# Minibinder variants against a BadM/Rrf2 family transcriptional regulator

The target was a BadM/Rrf2 family transcriptional regulator from Verrucomicrobiota.

Target sequence: MQLTTHSDYALRLLIYLTSHSTRKVSTREVADAYGISLNHLTKVAKSLTKAGWLLAARGGGGGLTLAPHTREARVGEIVRYTEYTCDVAECFDAKANTCPITSVCRLKPLLYRAQKAFFDVLDTATIEDIARNPGELNAIFESPRPKQKVRAK

Starting binder: QPLSQMSIADAARELPRRAGSFANGAEARRALDALQRRLEREAGGLSRYRATKIENRLFNFELMVDDLEEEEARQ

Folding the sequences together gives this model.
């Protein structure tokens, strides 16, 4: 199971902005720091702004900041927004399901519990929680391959 | 089955499954654009939740089309 690029880049963007919360940050800076597509990240930033997680200066494409309360948002909330499905098995989608034992399947209830557990774990952490090590993050962003690691204080 | 004969939700699910059948990025883009315009016309008949999920399927397909077009431009 793998998160989509939308979810992955959304979380990376939110972590970076949380680590640099004292200033506006451009999408180019973030794309360069992670070595990812500026075009994709720009689209992700627009999606998060439309959803109310970010604020964009002067019609977008400029500096980004976190919207109020975004630091307190649960990780699971972000992933639920950005993912188009949370189904872990074919039989969760009745229209696409080809499994003949679905009506008596003992595996399906177990998979439902696993899926719930996945989001229950993500809901235990806020965006601020996953970005709590700004010193270590910034050292990597400023010098992707430093000779010595900077320890968090 | 043509995507036009499916519901918008089914068409959005099927579009990425047919990614290999597009001759190039421009053809994939045209198919994407057609479904995005169709979603705009049909959104009034969908819950906000359902419309958002369809938008996110198309969003993820759009990122794939972006990559394909970019690769074609390098060649």
């Amino acid at each position: 199971m793998q998160l989509t690029t939308h979810s992955d880049y959304a979380l990376r963007l939110l972590i970076y902005l949380t680590s640099h919360s004292t200033r506006k940050v451009s999408t180019r800076e973030v794309a360069d720091a992670y070595g990812i597509s500026l075009n994709h990240l720009t689209k992700v930033a627009k999606s998060l702004t439309k959803a109310g997680w970010l604020l964009a200066a002067r019609g977008g494409g400029g500096g980004l900041t976190l919207a109020p309360h975004t630091r307190e948002a649960r990780v699971g909330e972000i992933v639920r927004y950005t993912e188009y499905t949370c189904d872990v098995a074919e039989c969760f989608d009745a229209k696409a399901n080809t499994c003949p034992i679905t009506s008596v399947c003992r595996l399906k209830p177990l998979l439902y519990r696993a899926q719930k557990a996945f989001f229950d774990v993500l809901d235990t952490a806020t965006i601020e929680d996953i970005a709590r090590n700004p010193g270590e993050l910034n050292a990597i962003f400023e010098s992707p391959r430093p000779k010595q690691k900077v320890r968090a204080k | 089955q043509p995507l036009s004969q499916m519901s918008i939700a089914d068409a959005a699910r099927e579009l990425p499954r047919r990614a290999g059948s597009f001759a190039n990025g421009a053809e994939a883009r045209r198919a994407l654009d057609a479904l995005q315009r169709r979603l705009e016309r049909e959104a009034g008949g969908l819950s906000r939740y359902r419309a958002t999920k369809i938008e996110n399927r198309l969003f993820n397909f759009e990122l794939m089309v972006d990559d394909l077009e970019e690769e074609e431009a390098r060649q």

All structures and binding outcomes were predicted by modelling, and none was measured.

## Asn60Met

Carrying Asn60Met, the binder was predicted to bind far worse than the starting design. Asn60, on binder helix 3, had rested against target Thr4 and Tyr84. The methionine variant gave no reliable pose, but the loss suggested that this site preferred a polar group.

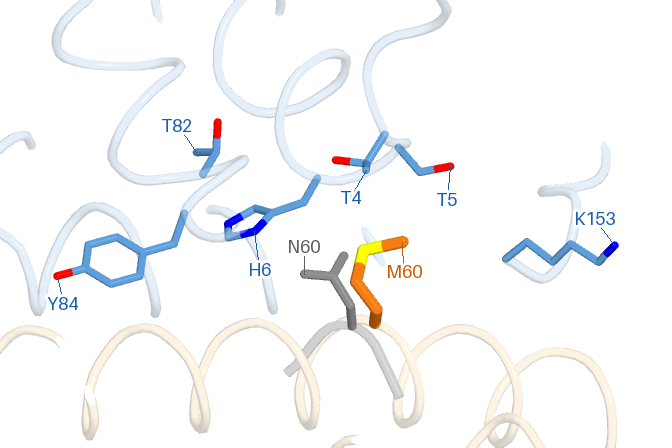
Asn60Met near target Thr4, His6 and Tyr84, with the old side chain gray, the new one orange and target residues blue. Here and below, any dashes link polar atoms that lie close in one sampled model; the text goes by what most predictions agree on, which may be fewer bonds.

## Phe59Tyr

All told, the Phe59Tyr variant bound far more weakly in the model and could not be placed with confidence. Phe59, on helix 3, had nestled against target His6, Lys43 and Val44, where an added hydroxyl may have been crowded or costly to bury.

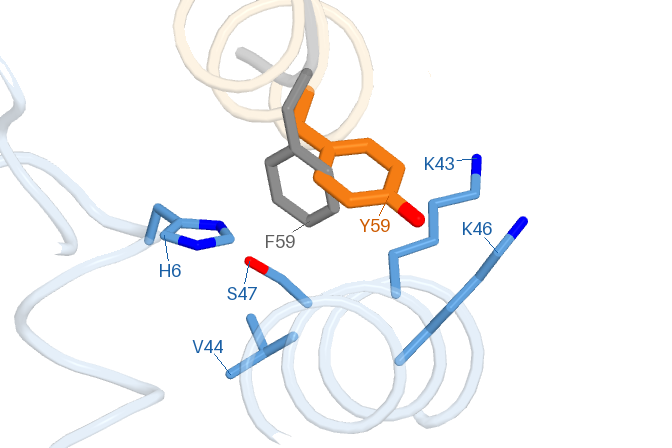
Phe59Tyr beside target His6, Lys43 and Val44.

## Asn56Val + Phe59Thr + Asn60His

Owing to Asn56Val + Phe59Thr + Asn60His, the predicted complex weakened greatly. Asn56, also on helix 3, had hydrogen-bonded to the backbone of target Tyr81 and touched Tyr84. Valine's side chain could not form that bond, but with three mutations and an uncertain pose, none could be singled out.

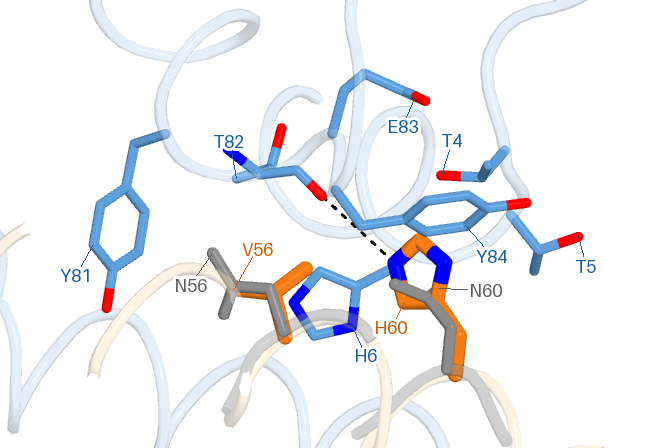
Asn56Val and Asn60His among target Thr4, His6, Tyr81 and Tyr84.

## Arg57Met

Predicted binding under Arg57Met was impaired. Arg57, on helix 3, had lain against target Tyr84. Methionine's contacts were unresolved, though its length evidently did not make up for losing the charged guanidinium group.

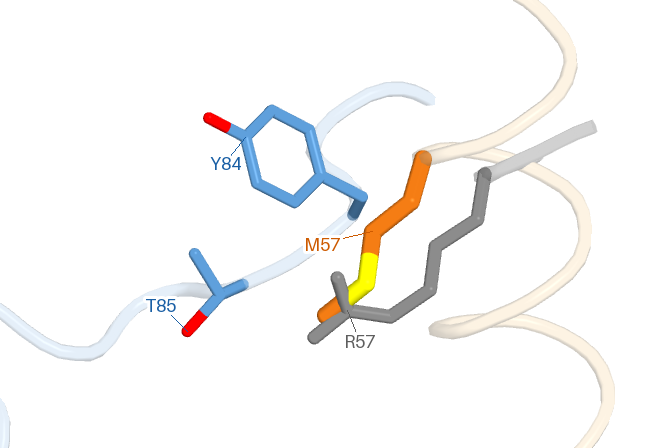
Arg57Met beside target Tyr84 and Thr85.

## Arg57Tyr

Carrying Arg57Tyr, the binder was expected to bind worse than the working design, which was still the starting sequence. No dependable pose emerged. With both a flexible nonpolar chain and an aromatic ring falling short, arginine's charge or shape seemed to matter beside target Tyr84.

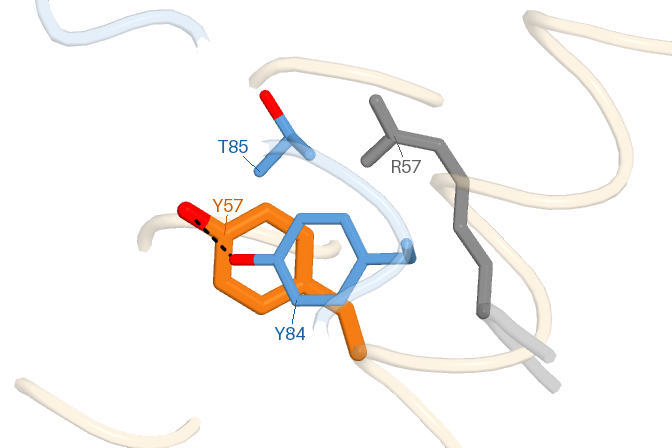
Arg57Tyr beside target Tyr84 and Thr85.

## Leu63Thr

Overall, the Leu63Thr variant was computed to bind far more weakly. Leu63, on helix 3, had contacted target Thr5 and His40, its backbone hydrogen-bonding to the histidine. The new pose was uncertain, but the smaller, polar threonine probably offered too little hydrophobic surface.

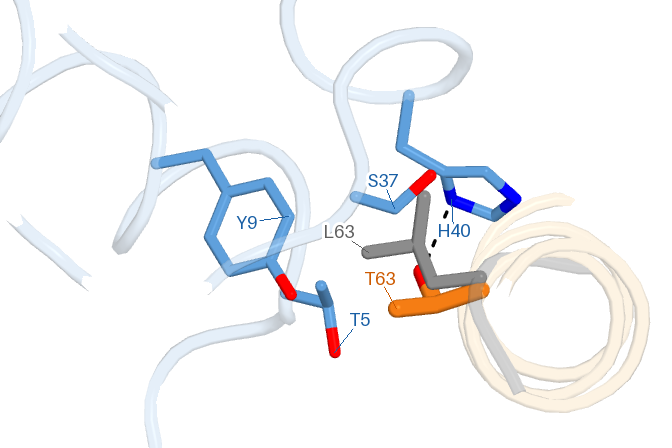
Leu63Thr near target Thr5 and His40, with the old binder laid onto the new pose.

## Asn60Glu

Owing to Asn60Glu, the modelled complex strengthened. Glu60 kept the contacts with target Thr4 and Tyr84 and added a hydrogen bond to the His6 backbone. Binder Asn56 also gained hydrogen bonds to the backbone of target Thr82 and Glu83. Glutamate reaches farther than asparagine and readily accepts bonds from backbone NH groups, which plausibly explained the gain. This variant became the working design.

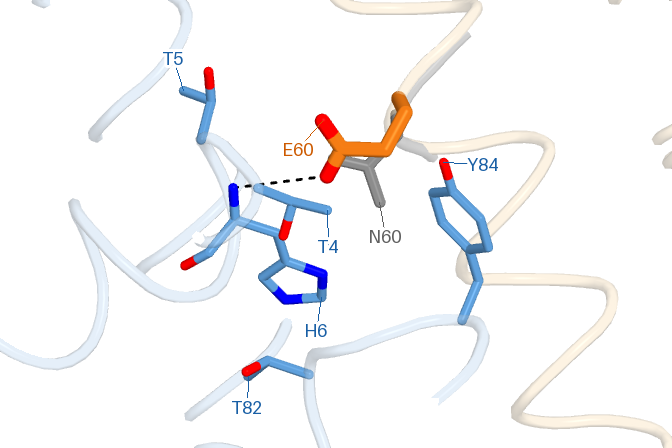
Asn60Glu among target Thr4, Thr5, His6 and Tyr84.

## Asp67Leu

Computed binding under Asp67Leu was severely impaired, and the binder's placement became unreliable. Asp67, on helix 3, had hydrogen-bonded to target His40. Leucine's side chain could not, a likely reason for the loss.

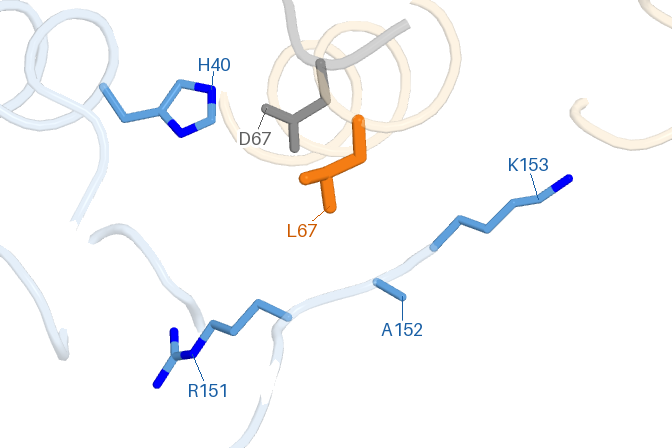
Asp67Leu near target His40.

## Asp66Tyr

Carrying Asp66Tyr, the binder was predicted to bind far worse than the working design. Asp66, on helix 3, had made a hydrogen bond to target Asn39 and a salt bridge with Lys43. A bulky, neutral ring presumably disrupted this arrangement, although no trustworthy pose showed how.

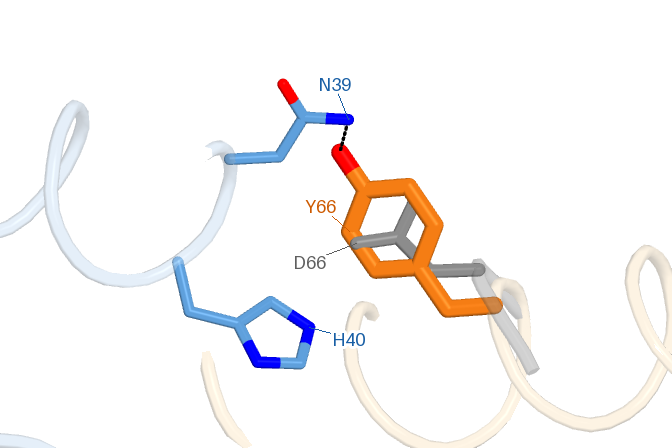
Asp66Tyr near target Asn39 and His40, with the old binder laid onto the new pose.

## Asn56Leu

All told, the Asn56Leu variant bound far more weakly in the model, with no well-defined pose. Asn56 had been hydrogen-bonding to the backbone of target Tyr81, Thr82 and Glu83. Leucine is similar in shape but lacks the amide, which suggested that packing alone could not replace those bonds.

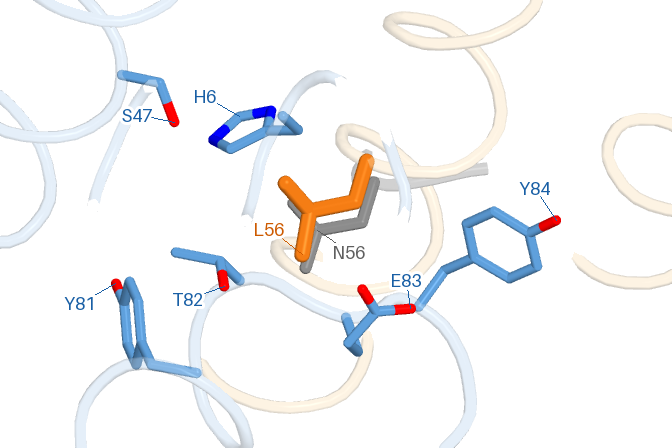
Asn56Leu beside target Tyr81, Thr82, Glu83 and Tyr84.

## Asp66Thr

With Asp66Thr, the predicted complex weakened. Thr66 touched target Lys43 but lost the salt bridge and the hydrogen bond to Asn39. Binder Glu70 picked up a bond to target Asn39, and binder Leu63 gained contact with Lys43, yet these did not compensate. As with tyrosine, the missing negative charge was a probable cause.

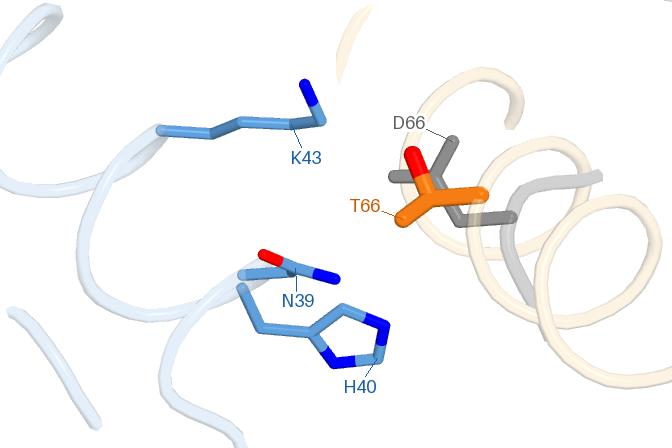
Asp66Thr beside target Asn39, His40 and Lys43.

## Arg13Lys + Phe59Leu + Leu63Ile

Modelled binding under Arg13Lys + Phe59Leu + Leu63Ile was impaired. On helix 1, Lys13 lost arginine's salt bridge with target Asp93. Leu59 still met target His6 and Lys43 but no longer Val44, while Ile63 stayed against target Thr5 and His40 without the backbone hydrogen bond.

Nearby, binder Asn56 traded its bond to target Glu83 for contact with His6, and binder Lys53 gained a bond to the target Tyr81 backbone. The decline could not be assigned to one mutation.

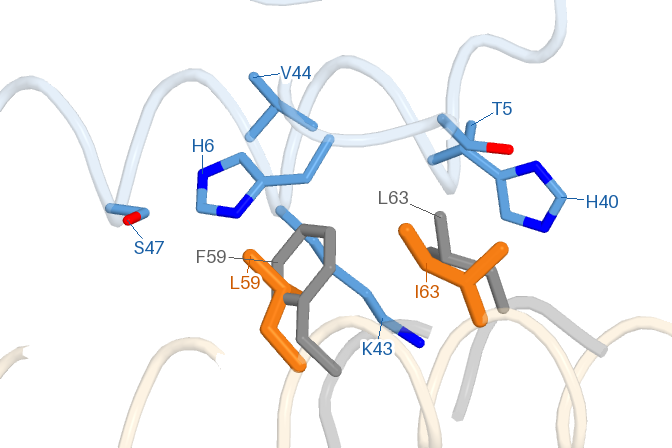
Phe59Leu and Leu63Ile among target Thr5, His6, His40, Lys43 and Val44.

## Glu62Asp

Carrying Glu62Asp, the binder was predicted to bind better than the working design. Both acids, on helix 3, lay against target Lys43 and formed a salt bridge with it, so the contacts did not explain the gain. Asp62 was carried forward alongside Glu60.

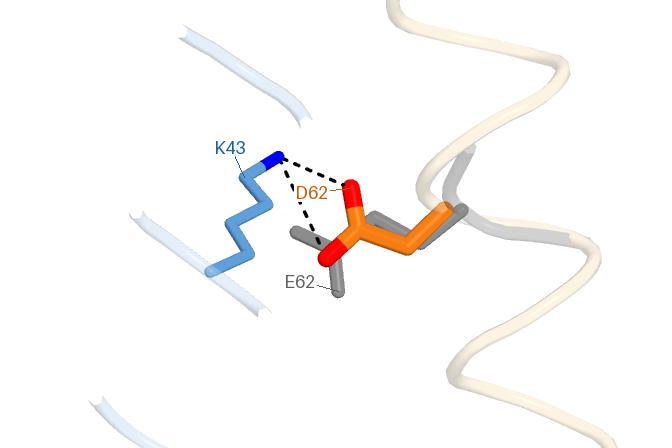
Glu62Asp beside target Lys43.

## Asp10Glu + Pro16Met + Phe59Leu

Taken together, Asp10Glu + Pro16Met + Phe59Leu gave stronger predicted binding. On helix 1, Glu10 lost aspartate's salt bridge with target Lys95, whereas Met16 reached target Tyr84 from a position where proline had made no lasting contact. Leu59 kept target His6 but let go of Lys43 and Val44.

Binder Glu60 gained packing against target Thr5 and a hydrogen bond to its backbone, and binder Asn56 met target His6. The added contacts may have outweighed the losses, but no mutation was isolated. All three entered the working design.

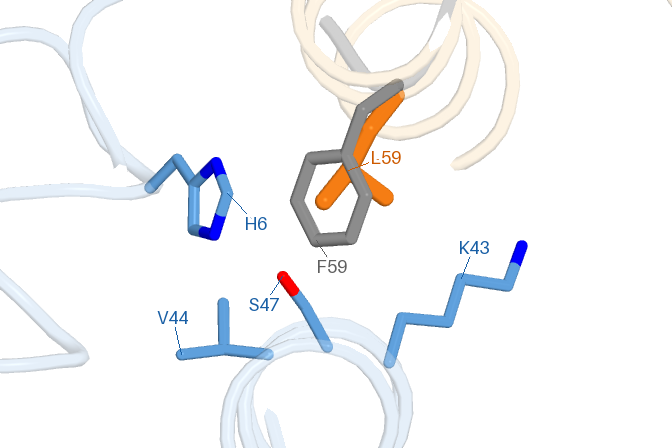
Phe59Leu beside target His6, Lys43 and Val44.

## Leu63Gln

Owing to Leu63Gln, the computed complex weakened sharply and its geometry became uncertain. Leu63 had been seated against target Thr5, His40 and Lys43. Glutamine fared poorly despite being longer than threonine, pointing to a need for nonpolar surface here.

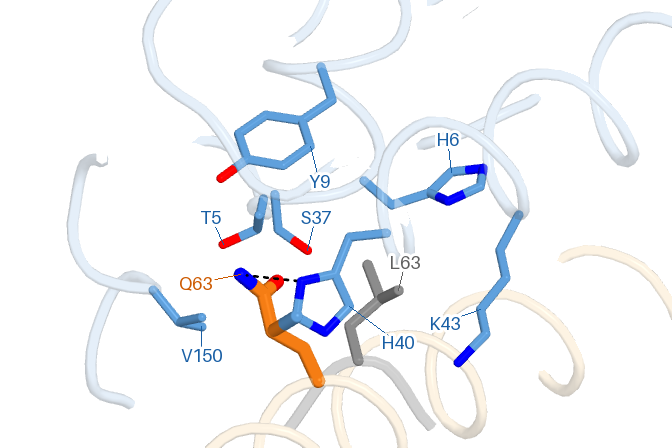
Leu63Gln near target Thr5, His6, His40 and Lys43.

## Arg13Lys + Met16Phe + Leu63Phe

Predicted binding under Arg13Lys + Met16Phe + Leu63Phe was roughly preserved. Lys13 held the salt bridge with target Asp93 this time, while Phe16 only grazed target Tyr84. Phe63 kept target Thr5 and His40, including the backbone hydrogen bond, and exchanged Lys43 for His6 and Val44.

Among other shifts, binder Glu60 gained a hydrogen bond to target Thr4, and binder Asp66 lost its bond to target Asn39. Gains and losses may have cancelled, and the working design stayed unchanged.

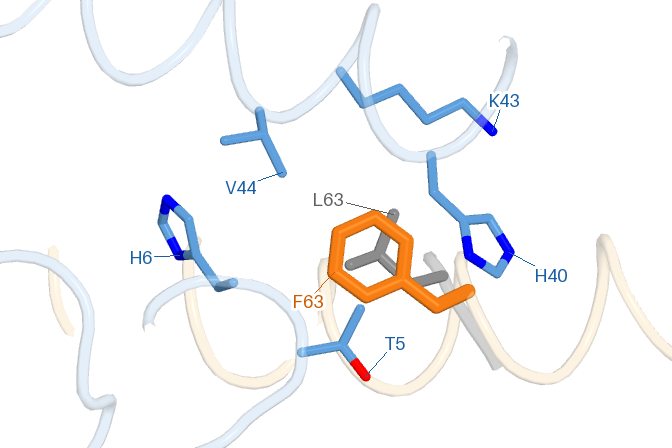
Leu63Phe among target Thr5, His6, His40, Lys43 and Val44.

## Asp10Glu + Pro16Met + Phe59Leu + Asn60Glu + Glu62Asp

The best design carried these five mutations. It had a confidently modelled interface and was predicted to bind far better than the start.

Final binder: QPLSQMSIAEAARELMRRAGSFANGAEARRALDALQRRLEREAGGLSRYRATKIENRLLEFDLMVDDLEEEEARQ

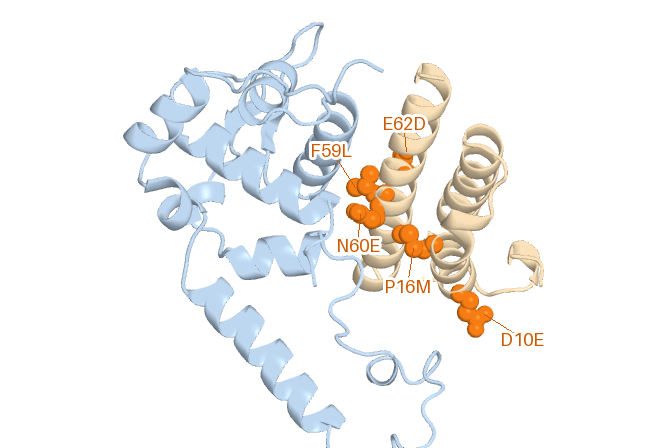
The final complex, with the target pale blue, the binder pale orange and side chains that differ from the start as orange spheres.

## What the predictions favored

Binder helix 3 carried most of the interface. The predictions favored side chains that could hydrogen-bond to the target's backbone: Asn56 at target Tyr81, and Glu60 at target Thr5 and His6. They also favored aspartates at binder positions 62, 66 and 67, facing target Asn39, His40 and Lys43.

Binder positions 59 and 63 suited hydrophobic side chains. Leucine filled both in the best design, and phenylalanine appeared compatible with either, although those comparisons included other mutations. Binder Arg57 was preferred beside target Tyr84, where binder Met16 and Lys53 also packed, while binder Arg13 paired with target Asp93.

The predictions argued against nonpolar replacements at binder positions 56, 60 and 67, against removing the charge at 57 or 66, and against adding polar groups at 59 or 63.